User: What is the target, and where does the binder sit?

Expert: The target is bis(5'-nucleosyl)-tetraphosphatase [asymmetrical], or possibly one domain of it. A helical minibinder lies across several of its strands and neighbouring loops. All structures and binding effects here are computed, with no experimental measurement behind them.

User: The target sequence is: MKTVHEYSAGSIIYRINKNEIEFLLVQSMLNRTWGFPKGHLEAGENNVQAAKREVYEEVGLRPNYDFNFKESLTYKITRDRLKTVTLFLSEFIPTQKIKLQKSEIGASKWVNLEEASKCLHYEELNEAQDYIKNEISR

The starting binder is: MSKRHRDLLLELGETLFNFQKTKDLRKIRWSIEYLESLLGKNFSKKEKSEIRYIIKELKKIYKNPDPKDVEKLIEVTYEIIYQ

This is the structural model for those sequences.
Amino acid sequence: MKTVHEYSAGSIIYRINKNEIEFLLVQSMLNRTWGFPKGHLEAGENNVQAAKREVYEEVGLRPNYDFNFKESLTYKITRDRLKTVTLFLSEFIPTQKIKLQKSEIGASKWVNLEEASKCLHYEELNEAQDYIKNEISR
Amino acid sequence: MSKRHRDLLLELGETLFNFQKTKDLRKIRWSIEYLESLLGKNFSKKEKSEIRYIIKELKKIYKNPDPKDVEKLIEVTYEIIYQ
Repeated sequence: MKTVHEYSAGSIIYRINKNEIEFLLVQSMLNRTWGFPKGHLEAGENNVQAAKREVYEEVGLRPNYDFNFKESLTYKITRDRLKTVTLFLSEFIPTQKIKLQKSEIGASKWVNLEEASKCLHYEELNEAQDYIKNEISR
Repeated sequence: MSKRHRDLLLELGETLFNFQKTKDLRKIRWSIEYLESLLGKNFSKKEKSEIRYIIKELKKIYKNPDPKDVEKLIEVTYEIIYQ
């Protein structure tokens, strides 16, 4: 039996608040798990197109993307299915307002790295923070 | 199938797969509660029938978490998605 491969894309959305990097998390209505805005690719989309569409759909934002940063994670979702999630990085634009897709997203919050580690099992967020710090210092 | 229904079922499949490892019944209960709330929303008759079937199976799992029932529901969920 051949392995079926599924793809999702989204973004780590950050802001700088009082000299601290904060990340936007969203909570699933279905199972109350916290994570980043993301969703499955539609027919004909690449990862960039899917990430932008899903971010806008789920949180109503058009942040400033940095496509030089991306992280991909592949994991089993069934015995015969793998899923690859690709996350890009984007900066929140303060004149925009978060508008949650109420049918799928129950809540959102801004968290620093330490708070995020209590909500998530996503170790690659350290890499995003280091990247952002380096970009700020250039 | 509407995009909302497809996305819901994809997330449900992952919820069930993770449940096989964590055995966290709260995720099952929360899924039941949310899915029940959807029966009052704008879904087609066919989509609501699928949601009702899933609710029934989740309630069975919640009362008696048999690994075979969980695996079967994952398979059925993906069959619905990819028909």

Each variant is compared with the incumbent, the best design so far. In binder helix 1, E14 forms a salt bridge with target K83. What does E14→K do?

Expert: It brings a large predicted loss. The new lysine sits near target K38 and K83, so repulsion probably replaces attraction.

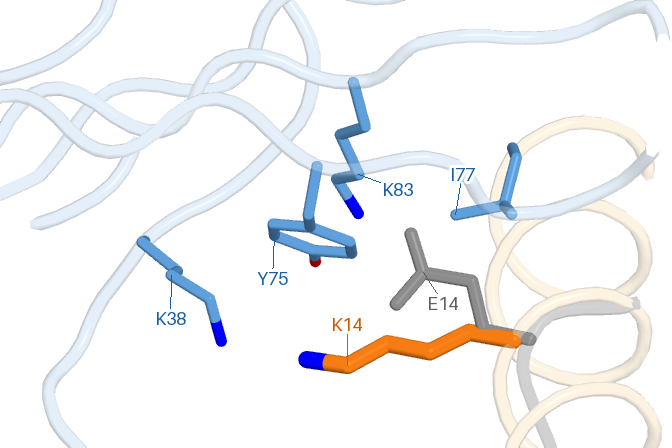
E14→K beside target K38, Y75, I77 and K83, with the old side chain gray, the new one orange and target residues blue. The close-ups each come from a single predicted structure, whose polar contacts are dashed; the discussion ignores those that don't recur across predictions.

User: In helix 2, L35 rests against target L30. What about L35→A?

Expert: Predicted affinity is lower. Alanine makes no lasting target contact and is probably too short to cover that leucine.

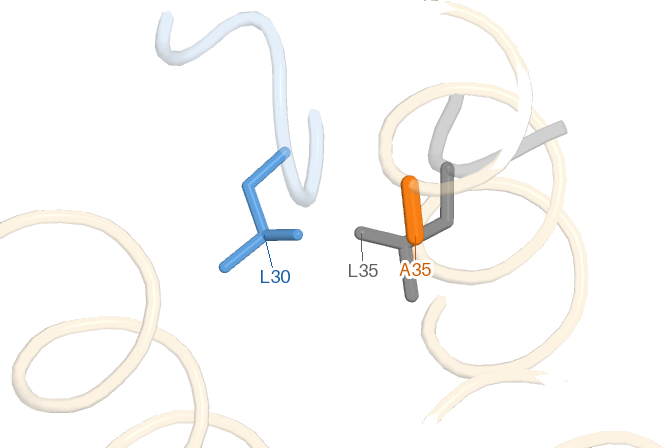
L35→A beside target L30.

User: And E14→Y, again replacing the partner of target K83?

Expert: Predicted binding is about the same. Tyrosine lies against target Y75, and this aromatic contact may offset the missing salt bridge. The starting design remains the incumbent.

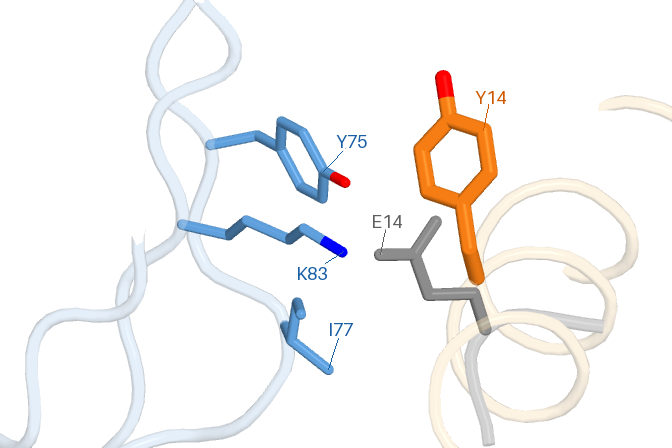
E14→Y with target Y75, I77 and K83.

User: F17, in helix 1, touches target K76 and I77. How does F17→I fare?

Expert: The prediction hardly moves, so it is not kept. Isoleucine retains only the I77 contact, suggesting that a smaller hydrophobic group can suffice.

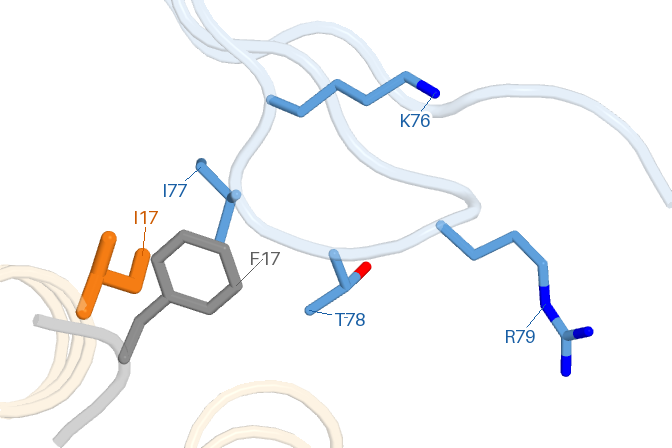
F17→I with target K76, I77, T78 and R79.

User: G13 in helix 1 has no stable target contact, while Y78 in helix 4 lies against target E6, I77 and R81. What about G13→A with Y78→E?

Expert: The pair gives a predicted gain and becomes the incumbent. Binder E78 hydrogen-bonds to target T78 and forms a salt bridge with R81, while A13 grazes target I77. Charge pairing may help, as may alanine's preference for helices, but neither substitution is isolated.

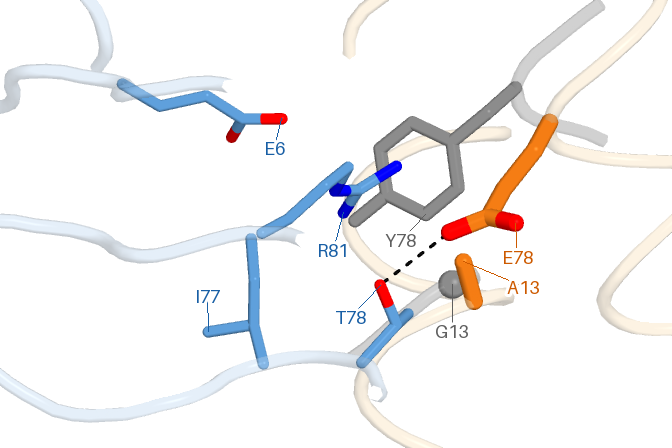
Y78→E and G13→A with target E6, I77, T78 and R81.

User: H5, in helix 1, has no regular target partner. What does H5→Y change?

Expert: Predicted affinity stays level. Tyrosine finds no partner either, which likely explains the indifference.

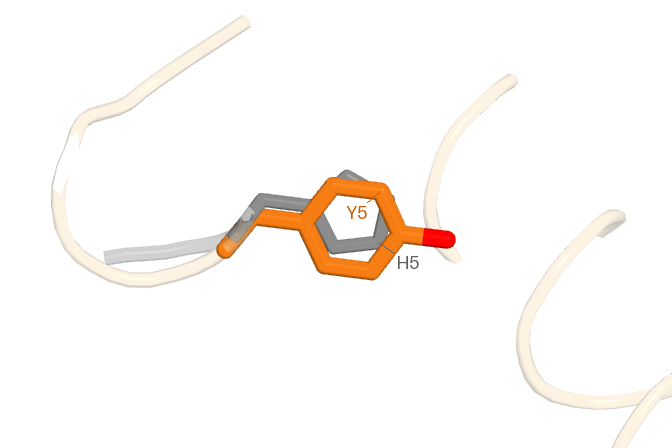
H5→Y, with no target residue close enough to draw.

User: W30, in helix 2, leans on target R32. What happens with W30→D?

Expert: It is predicted to bind far worse. Aspartate touches target N31 and R32, but binder E33 loses its salt bridge to R32. A broad ring may suit this arginine better than a small acid does.

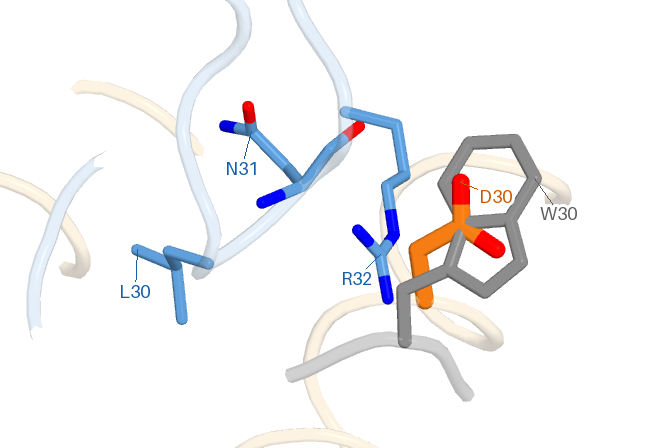
W30→D with target L30, N31 and R32.

User: L8, in helix 1, only brushes target L30. And L8→I?

Expert: There is no clear predicted change. Isoleucine makes the same glancing contact with similar chemistry.

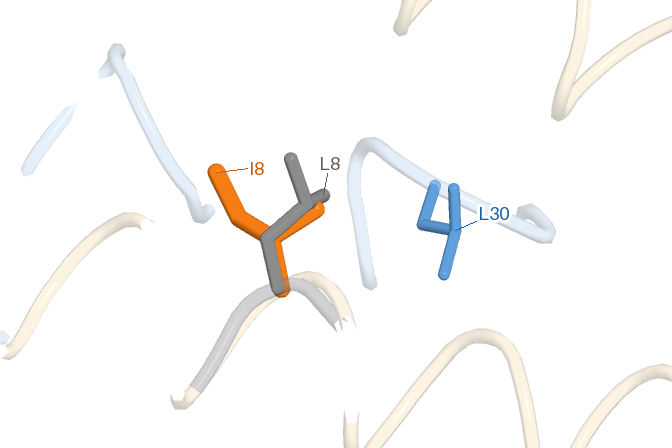
L8→I beside target L30.

User: T15, in helix 1, hydrogen-bonds to target N31. How about T15→I?

Expert: It is predicted to diminish binding sharply. Isoleucine touches target L30 and N31 but cannot make that bond. Binder E11 and K27 also lose hydrogen bonds, to target S28 and the N31 backbone respectively, so the hydroxyl may support a wider polar network.

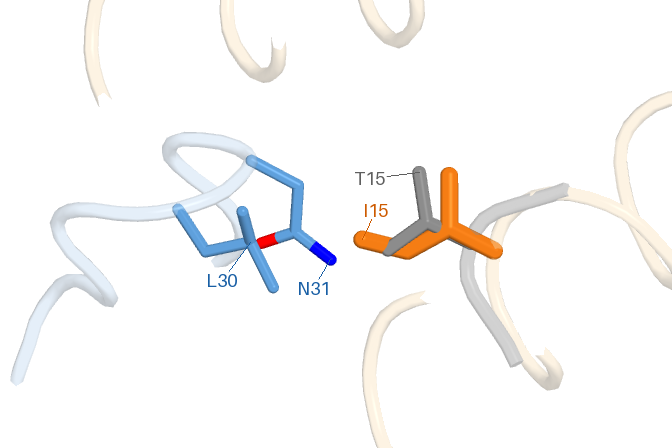
T15→I with target L30 and N31.

User: In helix 2, K27 hydrogen-bonds to target T33 and the N31 backbone, and W30 meets target R32. What of K27→N with W30→Y?

Expert: This variant is less likely to bind, by the model. Binder N27 keeps the backbone bond but misses T33, while Y30 contacts target N31 and R32. Shorter reach or a smaller ring could be responsible.

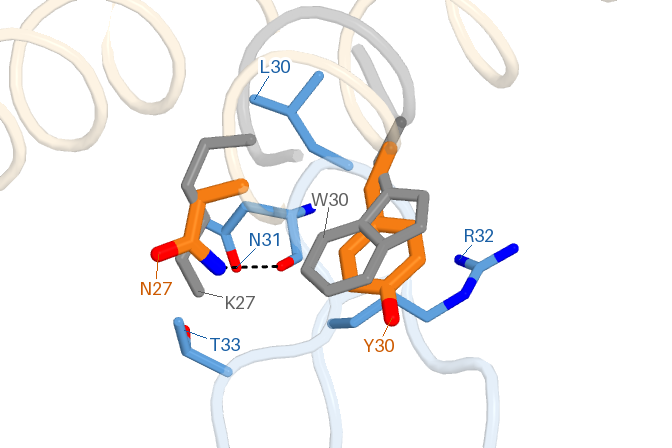
K27→N and W30→Y with target L30, N31, R32 and T33.

User: I74, in helix 4, sits against target T78. What does I74→Y do?

Expert: Predicted affinity is much lower. Tyrosine still touches T78, but binder F17 loses that contact and E14 loses target I77. The bulky ring may displace its neighbours.

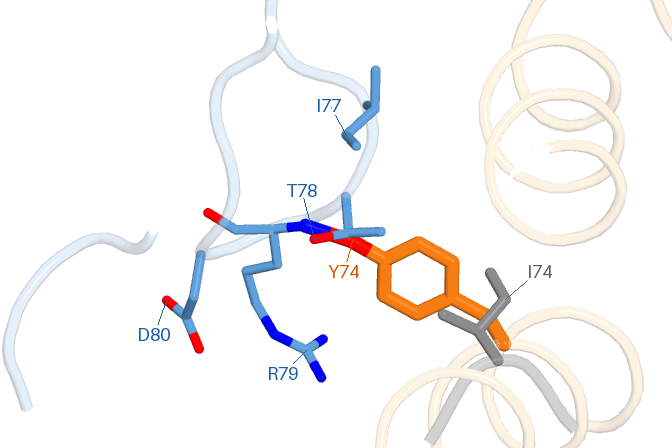
I74→Y with target I77, T78, R79 and D80.

User: In the incumbent, E14 hydrogen-bonds to target Y75, touches I77 and pairs with K83. What about E14→I?

Expert: The predicted loss is large, and only the I77 contact survives. Since tyrosine is tolerated in the starting design, charge seems dispensable. The pocket may need a long side chain with a polar tip that is not positive.

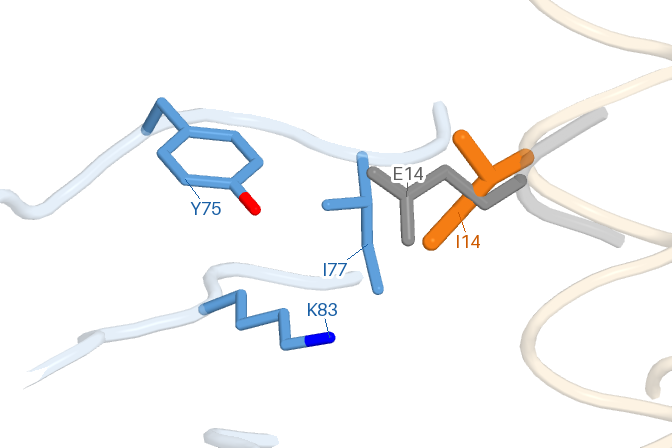
E14→I with target Y75, I77 and K83.

User: Y34, in helix 2, contacts target M29, L30 and S103, hydrogen-bonding to the S103 backbone. And Y34→L?

Expert: It is predicted to bind much worse. Leucine keeps M29 and L30 but loses S103, suggesting that tyrosine's length and hydroxyl matter for linking the two loops.

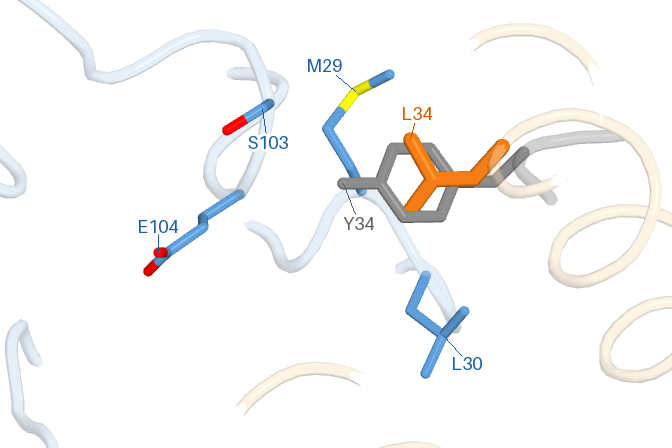
Y34→L with target M29, L30, S103 and E104.

User: Binder F17 touches target I77 and T78, and binder E78 bonds to target T78 and R81. How do F17→E and E78→Q fare together?

Expert: They are predicted to diminish binding. Binder E17 keeps both contacts, while Q78 merely touches R81, without the salt bridge or the T78 hydrogen bond. Those losses could explain it, as could placing a charge against hydrophobic I77.

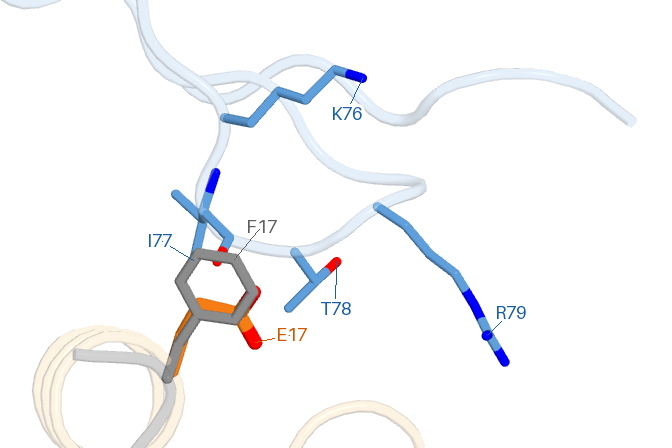
F17→E with target K76, I77, T78 and R79.

User: L10 in helix 1 rests on target H40, and E33 in helix 2 pairs with target R32. What about L10→H with E33→K?

Expert: Predicted binding is essentially unchanged, and the incumbent stays. Binder H10 adds a hydrogen bond to H40, while K33 has no consistent target contact. The effects may cancel, or both may be small.

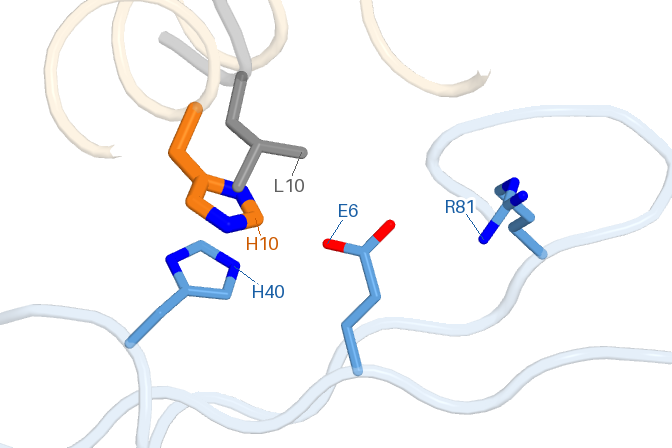
L10→H with target E6, H40 and R81.

User: In helix 2, K27 bonds to target N31 and T33, and S31 to the backbone of target L30. What follows from K27→L with S31→L?

Expert: The variant is far less likely to bind, by the model. Binder L27 skims N31 and L31 touches L30, but the hydrogen bonds from both positions disappear. This loop probably needs polar partners, though the two substitutions cannot be separated.

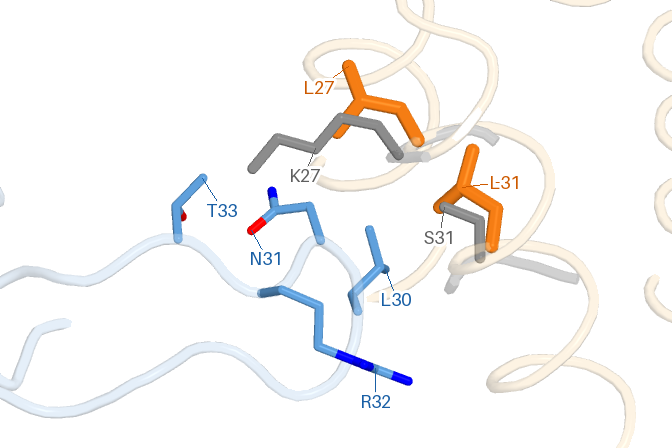
K27→L and S31→L with target L30, N31, R32 and T33.

User: Y82, in helix 4, touches target V4 and R81 and hydrogen-bonds to E6. What does Y82→D do?

Expert: It is predicted to boost binding and becomes the incumbent. Aspartate forms a salt bridge with R81. Binder R6 now pairs with target E6, and binder D7 hydrogen-bonds to target H40. Better charge matching around R81 and E6 is a plausible reason.

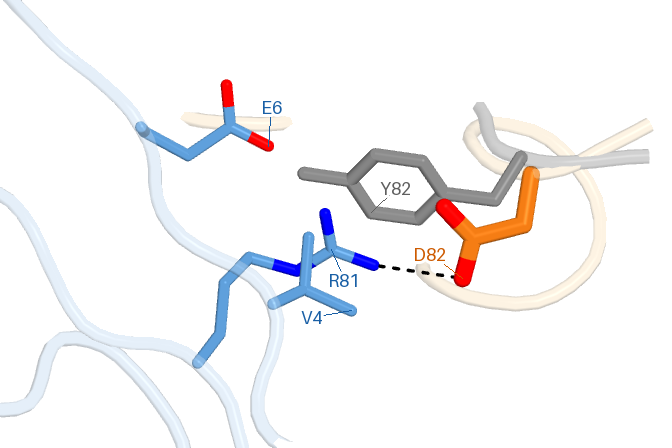
Y82→D with target V4, E6 and R81.

User: In helix 1, R6 pairs with target E6 but lies near the like-charged R81, and T15 bonds to target N31. What about R6→Y with T15→Q?

Expert: Predicted affinity is lower. Binder Y6 hydrogen-bonds to E6, and Q15 still bonds to N31. Losing the salt bridge or fitting in the longer glutamine may be costly, but the contacts do not settle which.

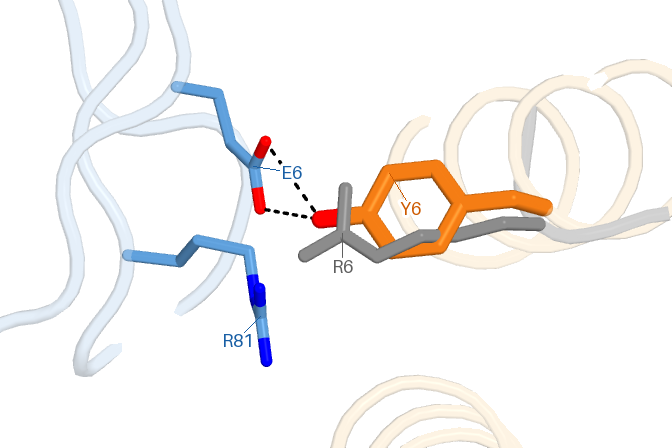
R6→Y with target E6 and R81.

User: Which design is best overall?

Expert: The incumbent carrying G13→A, Y78→E and Y82→D is predicted to bind far better than the start, with a confidently modelled interface.

Its sequence is: MSKRHRDLLLELAETLFNFQKTKDLRKIRWSIEYLESLLGKNFSKKEKSEIRYIIKELKKIYKNPDPKDVEKLIEVTEEIIDQ

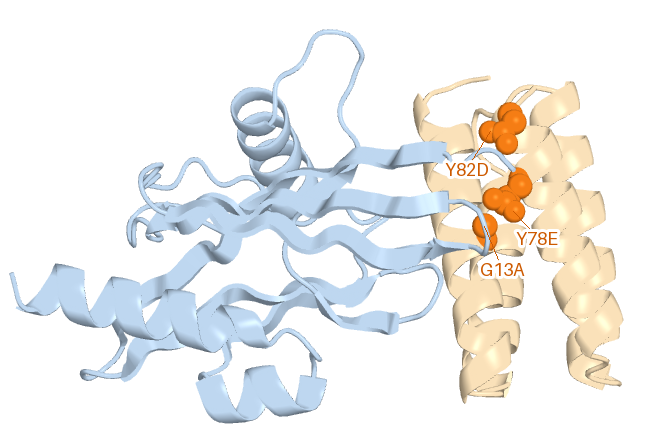
The final complex, with the target pale blue, the binder pale orange and side chains that differ from the start as orange spheres.

User: What does this target want from a binder?

Expert: Along the target loop from M29 to R32, the predictions favor hydrogen bonding combined with nonpolar cover. Binder T15 supplies a small hydroxyl, and K27 and S31 add polar bonds, though the support for those two comes from paired substitutions. Binder W30 lays a broad ring on target R32, L35 offers hydrophobic bulk near target L30, and Y34 reaches the backbone of target S103.

Near target R81, they favor acids at binder 82 and probably 78. Binder 14 suits glutamate or tyrosine beside target Y75 and K83. Around target I77 and T78, binder 17 accepts phenylalanine or isoleucine, and 74 suits a compact hydrophobic side chain. Binder 5 and 8 appear tolerant.

The predictions argue against lysine or isoleucine at binder 14, aspartate at 30, alanine at 35, tyrosine at 74, and purely nonpolar replacements for the hydrogen-bonding residues along the target's loops.